Target, a Streptomyces FAD dependent oxidoreductase domain-containing protein: MVRESMMRVAVVGSGALGAAVADELVRRGLSVVVCTAEESRPPVTDVAFGWLNSHGSAAEPPSGARDRDELARSLGALRNVTATPPLRGVITWNGAVSWASTAAATARFAEQSGSGVATVEAEALRQILPGLRVAPPVVAHASDEGMVEPDDLRRAFLARARAGGATVVAIRVDRIRARRAGGYELQGTGAALVVDRIVLACGTGLPALAEQLGEHIEVPGVPAARFTFTAPELRLDRVVSTPAFEIRPSARHGFVGAEDVVPGEAETATRARVRASLSAVREAFGLPQEPVLGDVTIGVRPIPAGDGVLCAPLASAPGVVALAAHPGVTLAASLALRAAEQLGNP

Starting design, an 87-residue minibinder: DDYDFDISDDFDDENKELGRKVFKKALEKLKEDLKAKPIGRFAAEIEYEGEDYVVAINVDDDDDGDIEYKLYLFKDDELIQKAKLKR

Backbone model:
Amino acid sequence: MVRESMMRVAVVGSGALGAAVADELVRRGLSVVVCTAEESRPPVTDVAFGWLNSHGSAAEPPSGARDRDELARSLGALRNVTATPPLRGVITWNGAVSWASTAAATARFAEQSGSGVATVEAEALRQILPGLRVAPPVVAHASDEGMVEPDDLRRAFLARARAGGATVVAIRVDRIRARRAGGYELQGTGAALVVDRIVLACGTGLPALAEQLGEHIEVPGVPAARFTFTAPELRLDRVVSTPAFEIRPSARHGFVGAEDVVPGEAETATRARVRASLSAVREAFGLPQEPVLGDVTIGVRPIPAGDGVLCAPLASAPGVVALAAHPGVTLAASLALRAAEQLGNP
Amino acid sequence: DDYDFDISDDFDDENKELGRKVFKKALEKLKEDLKAKPIGRFAAEIEYEGEDYVVAINVDDDDDGDIEYKLYLFKDDELIQKAKLKR
């Protein structure tokens, strides 16, 4: 009797982290059920920009050496787990170009990165981004980074997990209890299921479920915006992140951009900053017309307290792994591996 | 104090003086935010003469290392004026 094929694991949440964990657990021979609130994608997916970065954003670089090492390992893990169908080709590994407000801050992107990030002068930048007309004298080029449609990555992980035997059920889990006989019972949406182990990958909903098991966890929601736009004359094949804008191409939307949201900020103010970012894109690329704004989506990112990464068994319920992280898409593969090890390691 | 805005010629002439007035109010409303975070992206809702506007401000270094404000005036989600201001 194969022990791994008899262990049943519930993955609560079908975002990038949950989908990646489900795929990894199936590949390890476990019986997997993914619990998702609806057939629709998780709300955080709609605000994820899709930049697979290892050096941080133009606004805030990663803090500490641990963050940089983990981000570098995450790119390697993503390359490995997406090397085969159906995930092959989901990520576009075209690198990224970025700069900060000063040359010194820009240079720190390369100094703080583990590898693959170099400073380049504006003259050489023409070979990397020939359409870019206005840039500071020195920029960062992160040649090992990539971009992805976050929902495409999520769906591809889920599809591979399902092909390997995982089931996806429409249960909004709102109650968990440990069973006297061992394992756990999950309930929600008028349904229940019994499993041996749980991965909680449900974003800002995670603290409420952990509390039912006697564990206090903080995963605050941090507001963010993602927008789409079209610009027929814009030629862009990679992420560009600057103090004025953060954009990438998108096969689905023309182009996608990211915008920070100040807590308590009026939506009209957020939309105004998005439109100002598009005007800055026009200037930077010398476009003949203002880019045409599409959708603006405002939502929250689940960002665990501390260093932004939570991947650990609950002390009060060791068969339950809590999983939340920012950046969630970049970290999905490496944290899926870690979560799987935690479930199998008594 | 009066600001020496470099007002864009790309919009209706009536919006030049409107822009000067509304941008000034936005800078004054955001004064503490701009002081606390001198580089970044900002926005403010401004009421002026019975009408509601939104101003966005992008503050960054220029090529010479000087601080430059790029200001954008919106009415009903339409961009109606732009300006630059160097410190």

The site centers on a target helix, where Ala269, Ala272 and Ala276 form a low, nonpolar surface bordered by Thr268, Arg271, Arg273, Arg275, Ser279 and Glu283. The binder lays a sheet across it. To one side, binder Arg41 pairs with target Glu259 and hydrogen-bonds to Ser277 and the backbone of Pro243 and Ala244. All structures here are predicted, and every binding outcome is inferred from them, not measured.

Each round mutates the running best, initially the starting design. Mutations always refer to the binder.

## Round 1: D77S

Once D77S is in the sequence, predicted affinity is far lower. Binder Asp77 sits in a loop, forming a salt bridge with target Arg271 and a backbone hydrogen bond to Arg275. With serine, the binder no longer docks convincingly. Serine keeps the backbone but drops the charge, suggesting that the starting interface leans on that ion pair. The mutation is discarded.

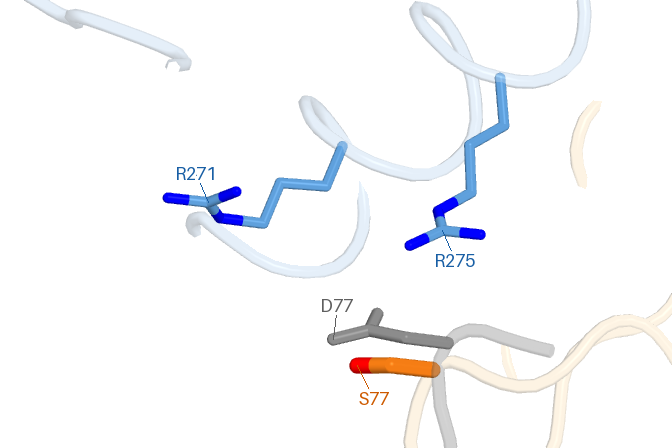
D77S beside target Arg271 and Arg275, with the old side chain gray, the new one orange and target residues blue. Here and below, any dashes link polar atoms that lie close in one sampled model; the discussion ignores those that don't recur across predictions.

## Round 2: A43I

Against this target, A43I is a probable impairment, and a large one. Binder Ala43, on the first strand, rests against target Ala269 and Arg273, whereas the isoleucine variant has no reliable placement. The sheet probably lies too close to the helix here for a bulky, branched side chain. Alanine stays.

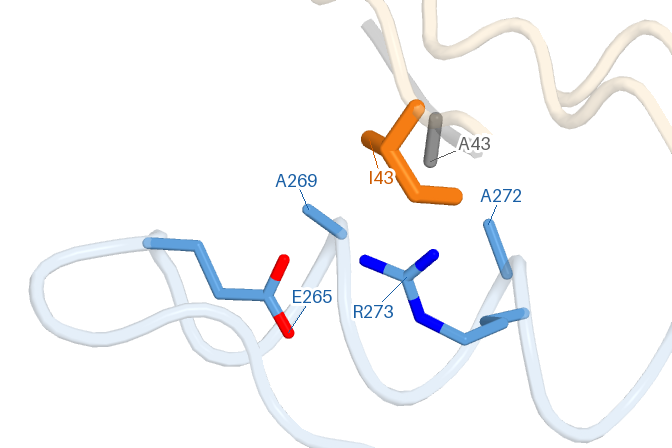
A43I with target Glu265, Ala269, Ala272 and Arg273.

## Round 3: E45Q

Per the model, E45Q probably lowers affinity sharply. Binder Glu45, further along the first strand, hydrogen-bonds to target Thr268, and with glutamine the whole complex becomes uncertain. Glutamine can also hydrogen-bond, so that contact alone doesn't explain the loss. Negative charge may matter beside this arginine-rich helix. The running best is unchanged.

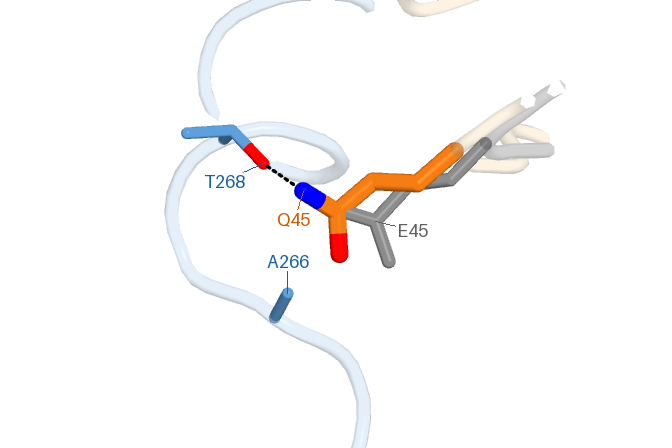
E45Q near target Ala266 and Thr268.

## Round 4: F74K and D77Q

Carrying F74K and D77Q, the binder is expected to attach much less firmly. Binder Phe74, on the third strand, covers target Ala272 and Arg275, while binder Asp77 pairs with target Arg271. The variant finds no dependable binding mode. Adding a positive charge and removing a negative one beside arginines is plausibly unfavorable, though the two effects can't be separated. Neither mutation is kept.

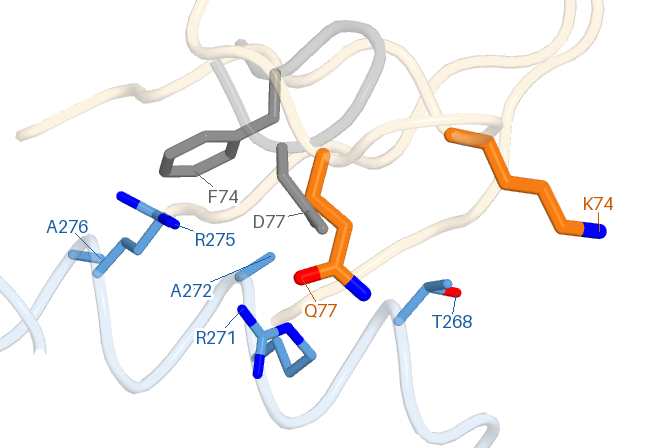
F74K and D77Q laid onto the earlier design's pose, with target Arg271, Ala272 and Arg275.

## Round 5: A56M and K70F

With A56M and K70F in place, computed affinity falls steeply. Binder Ala56, on the second strand, fits against target Ala272 and Arg273, and binder Lys70, on the third, forms a salt bridge with target Glu283. No trustworthy complex remains afterward. Methionine may crowd the helix, and phenylalanine can't replace the ion pair, so either could be responsible. Both are dropped.

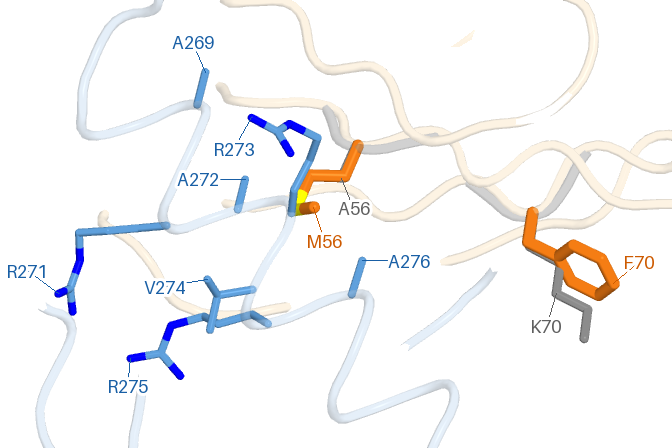
A56M and K70F superposed on the earlier design's pose, with target residues including Ala272, Arg273 and Ala276.

## Round 6: D63L

On this target, D63L is a probable wash. Binder Asp63 lies in a loop with no persistent partner. Leucine reaches target Ala135 and Pro136, and binder Asn58 gains a hydrogen bond to the backbone of target Ala276. These additions bring no clear benefit, perhaps because a peripheral leucine remains largely exposed. The starting design is still the running best.

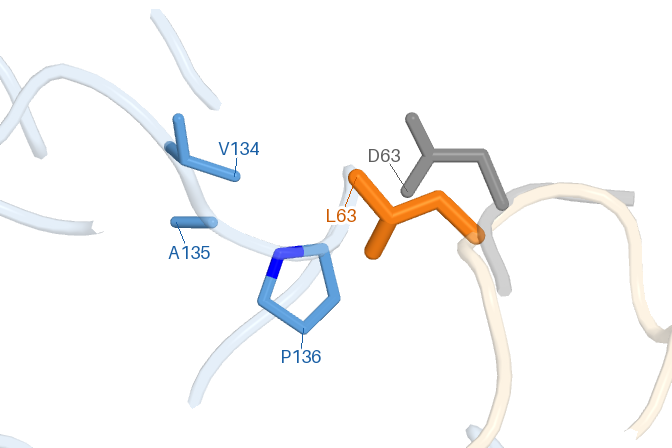
D63L beside target Val134, Ala135 and Pro136.

## Round 7: D10E and D61E

Per the model, D10E with D61E probably boosts affinity. Binder Asp10, in a loop, has no regular partner, but Glu10 forms a salt bridge with target Arg282. Binder residue 61, on the second strand, only grazes target Ser101 and Thr102 before and after. Elsewhere, binder Asp77 settles against target Arg275, and binder Leu79 against target Glu290.

The longer reach of Glu10 is the likeliest explanation, although neither mutation is tested alone. Both enter the running best.

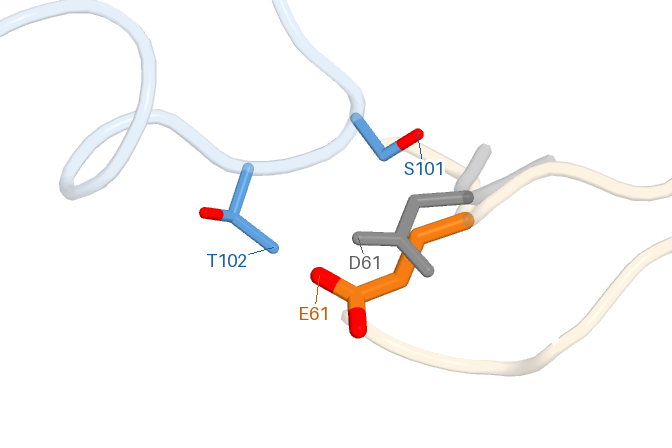
D61E beside target Ser101 and Thr102.

## Round 8: D13E and I39T

Carrying D13E and I39T, the binder is predicted to attach more firmly. Binder residue 13, in the first helix, makes no lasting target contact in either form. Binder Ile39, in a loop, brushes target Ser101, and Thr39 has no stable contact in this structure. The contacts don't account for the gain or assign it to either mutation. Both are carried forward.

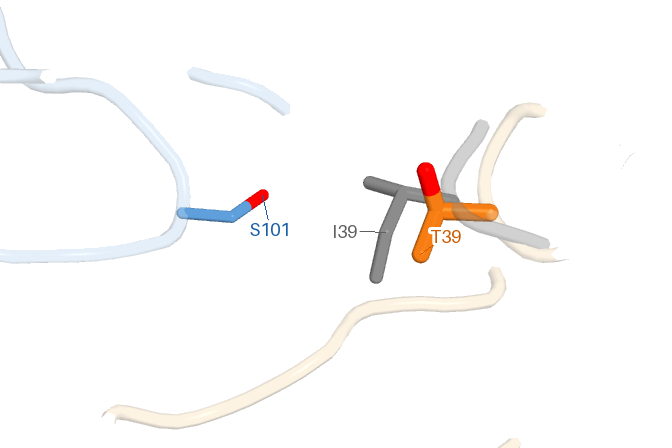
I39T near target Ser101.

## Round 9: E32D

Once E32D is introduced, modelled affinity is essentially unchanged. Binder residue 32 belongs to the first helix and engages the target as neither glutamate nor aspartate. Shortening a remote side chain while keeping its charge presumably changes little at the interface. The running best keeps Glu32.

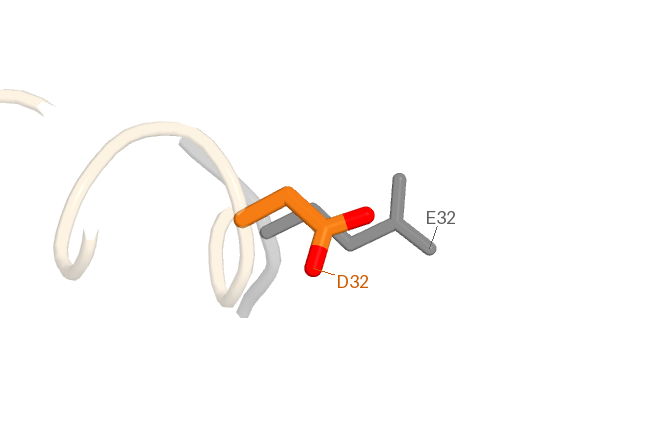
E32D, with no target residue close enough to be drawn.

## Round 10: A43Y and D60V

A43Y with D60V amounts to a probable severe impairment. Binder Ala43 lies against target Ala269 and Arg273, while binder Asp60, on the second strand, hydrogen-bonds to target Ser101 and touches Pro243. The variant can't be placed with any assurance. Tyrosine probably overfills the space, in line with A43I, though losing the aspartate may contribute. Both are rejected.

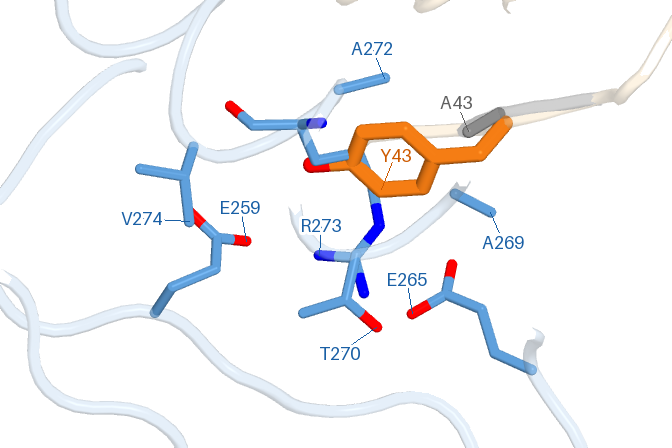
A43Y laid onto the earlier design's pose, with target residues including Glu259, Ala269 and Arg273.

## Round 11: F74V

According to the model, F74V probably raises affinity. Binder Val74 meets the same target residues as phenylalanine, Ala272 and Arg275. Elsewhere, binder Thr39 now rests against target Ser101 and hydrogen-bonds to it, while binder Glu10 comes near target Glu290, a possible repulsion.

Valine favors strands and stays nonpolar with less bulk, so it may let the sheet sit more comfortably on the helix. This variant becomes the running best.

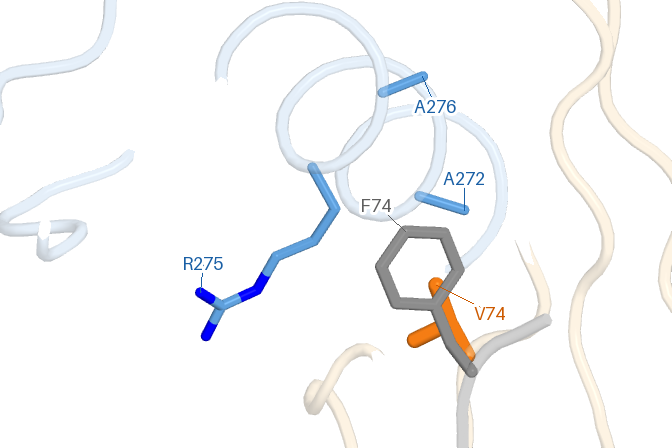
F74V with target Ala272, Arg275 and Ala276.

## Round 12: E45K and Y72F

Bearing E45K and Y72F, the binder is expected to hold less firmly. Binder Lys45 loses the hydrogen bond that glutamate makes to target Thr268. On the third strand, binder Phe72 retains tyrosine's packing against target Ala276 and Ser279. The hydrogen bond from binder Thr39 to target Ser101 also disappears. Given E45Q, the charge reversal is the stronger suspect, but the missing tyrosine hydroxyl may matter too. Neither is kept.

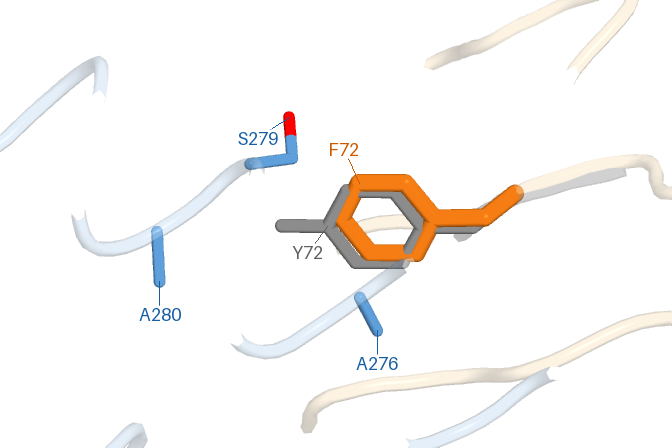
Y72F with target Ala276, Ser279 and Ala280.

## Round 13: L79I

With L79I in the sequence, predicted affinity stays about the same. Binder residue 79, on the fourth strand, shifts from target Glu290 to Arg275. Binder Asp77 gains a salt bridge to that arginine, and binder Asp60 and Glu61 settle against target Ser101 and Thr102, respectively. In exchange, binder Val74 leaves target Arg275, and binder Thr39 loses its hydrogen bond. Gains and losses appear to cancel, and Leu79 stays.

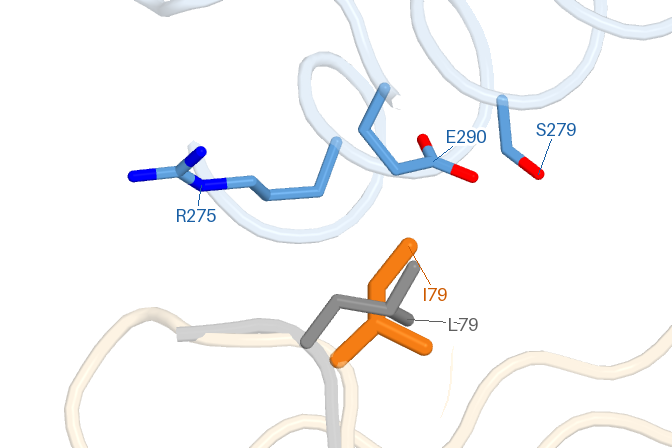
L79I with target Arg275, Ser279 and Glu290.

## Round 14: F42Y and D77K

F42Y with D77K is a probable impairment on this target. Binder residue 42, on the first strand, only skims target Arg273 with either ring. Binder Lys77 keeps the backbone hydrogen bond to target Arg275 but puts a positive charge beside Arg271, replacing the salt bridge. Binder Thr39 also parts from target Ser101.

Repulsion is the likely cost, though it isn't isolated. The complex persists here, unlike with D77S, perhaps because the intervening mutations support it. The running best stands.

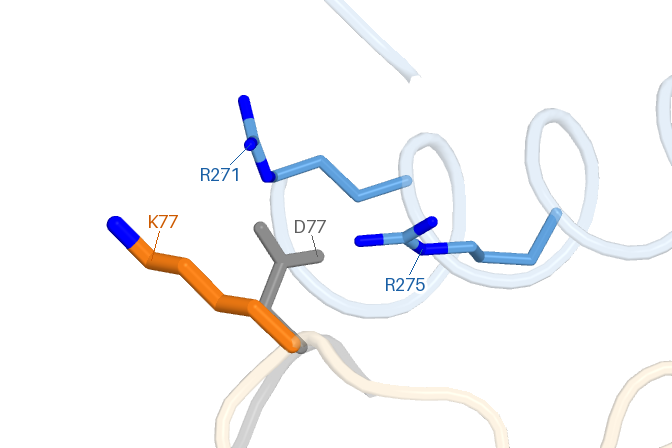
D77K beside target Arg271 and Arg275.

## Round 15: A56T and Y72E

Per the model, A56T with Y72E probably lowers affinity a great deal. Binder Ala56 contacts target Ala272 and Arg273, and binder Tyr72 covers target Ala276 and Ser279. The variant has no well-defined docking position. Threonine may crowd a tight spot, while glutamate would put a charge over a largely nonpolar patch. Either could do the damage, and both are discarded.

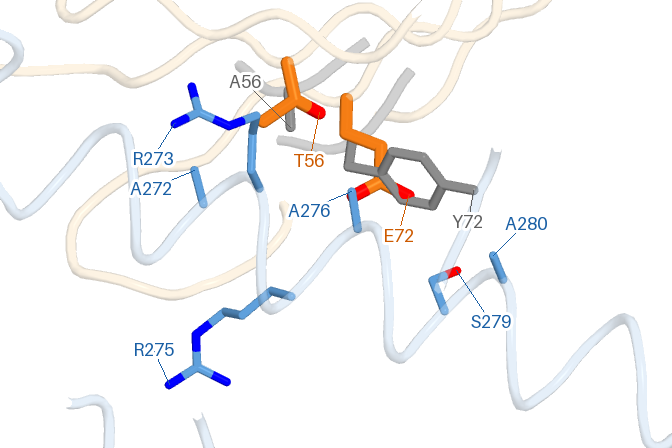
A56T and Y72E with target Ala272, Arg273, Ala276 and Ser279.

## Round 16: K21E

Carrying K21E, the binder is predicted to attach about as firmly. Binder residue 21, in the first helix, has no sustained target contact with either charge. Binder Thr39 loses its packing against target Ser101, apparently at little cost. The running best retains Lys21.

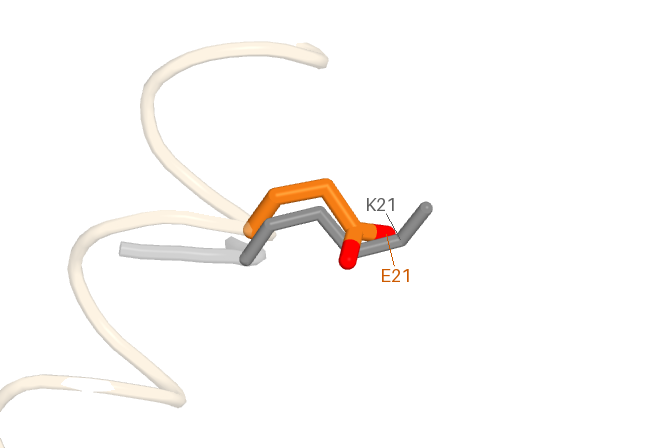
K21E, with no target residue near enough to show.

## The overall best

The design from round 11 is the overall best. It carries D10E, D13E, I39T, D61E and F74V, has a confidently modelled interface, and is predicted to bind far better than the start.

Final sequence: DDYDFDISDEFDEENKELGRKVFKKALEKLKEDLKAKPTGRFAAEIEYEGEDYVVAINVDEDDDGDIEYKLYLVKDDELIQKAKLKR

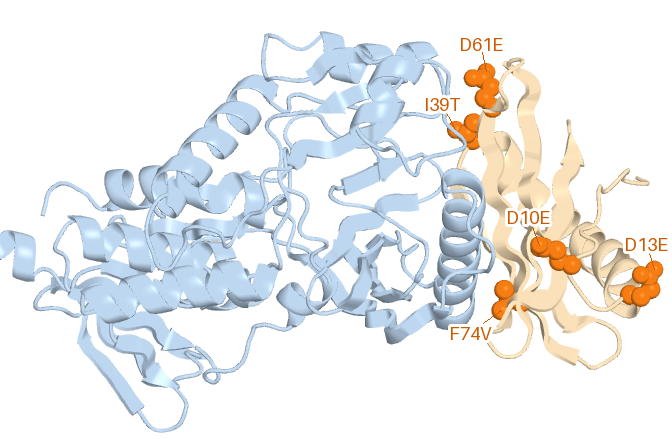
The whole final complex, with the target pale blue, the binder pale orange and side chains that differ from the start as orange spheres.

## What this target wants

The predictions favor a sheet with compact, nonpolar side chains against the target's alanine-rich helix: binder Ala43, Val54, Ala56 and Val74, with the ring of Tyr72 alongside. Single mutations support alanine over isoleucine at 43 and valine over phenylalanine at 74. The evidence at 56 and 72 comes only from paired mutations, and 54 is untested.

Around that core, they favor matched polar groups: binder Asp77 at target Arg271, binder Glu45 at target Thr268, and probably binder Glu10 at target Arg282. Binder Arg41, Lys70 and Lys82 form salt bridges with target Glu259, Glu283 and Glu290, respectively, though none is tested alone.

The changes to avoid are added bulk at binder position 43 and probably 56, loss of the acids at 45 and 77, and, less certainly, charge at 72 or 74. Extra peripheral contacts, such as those of binder Leu63, need not improve predicted binding.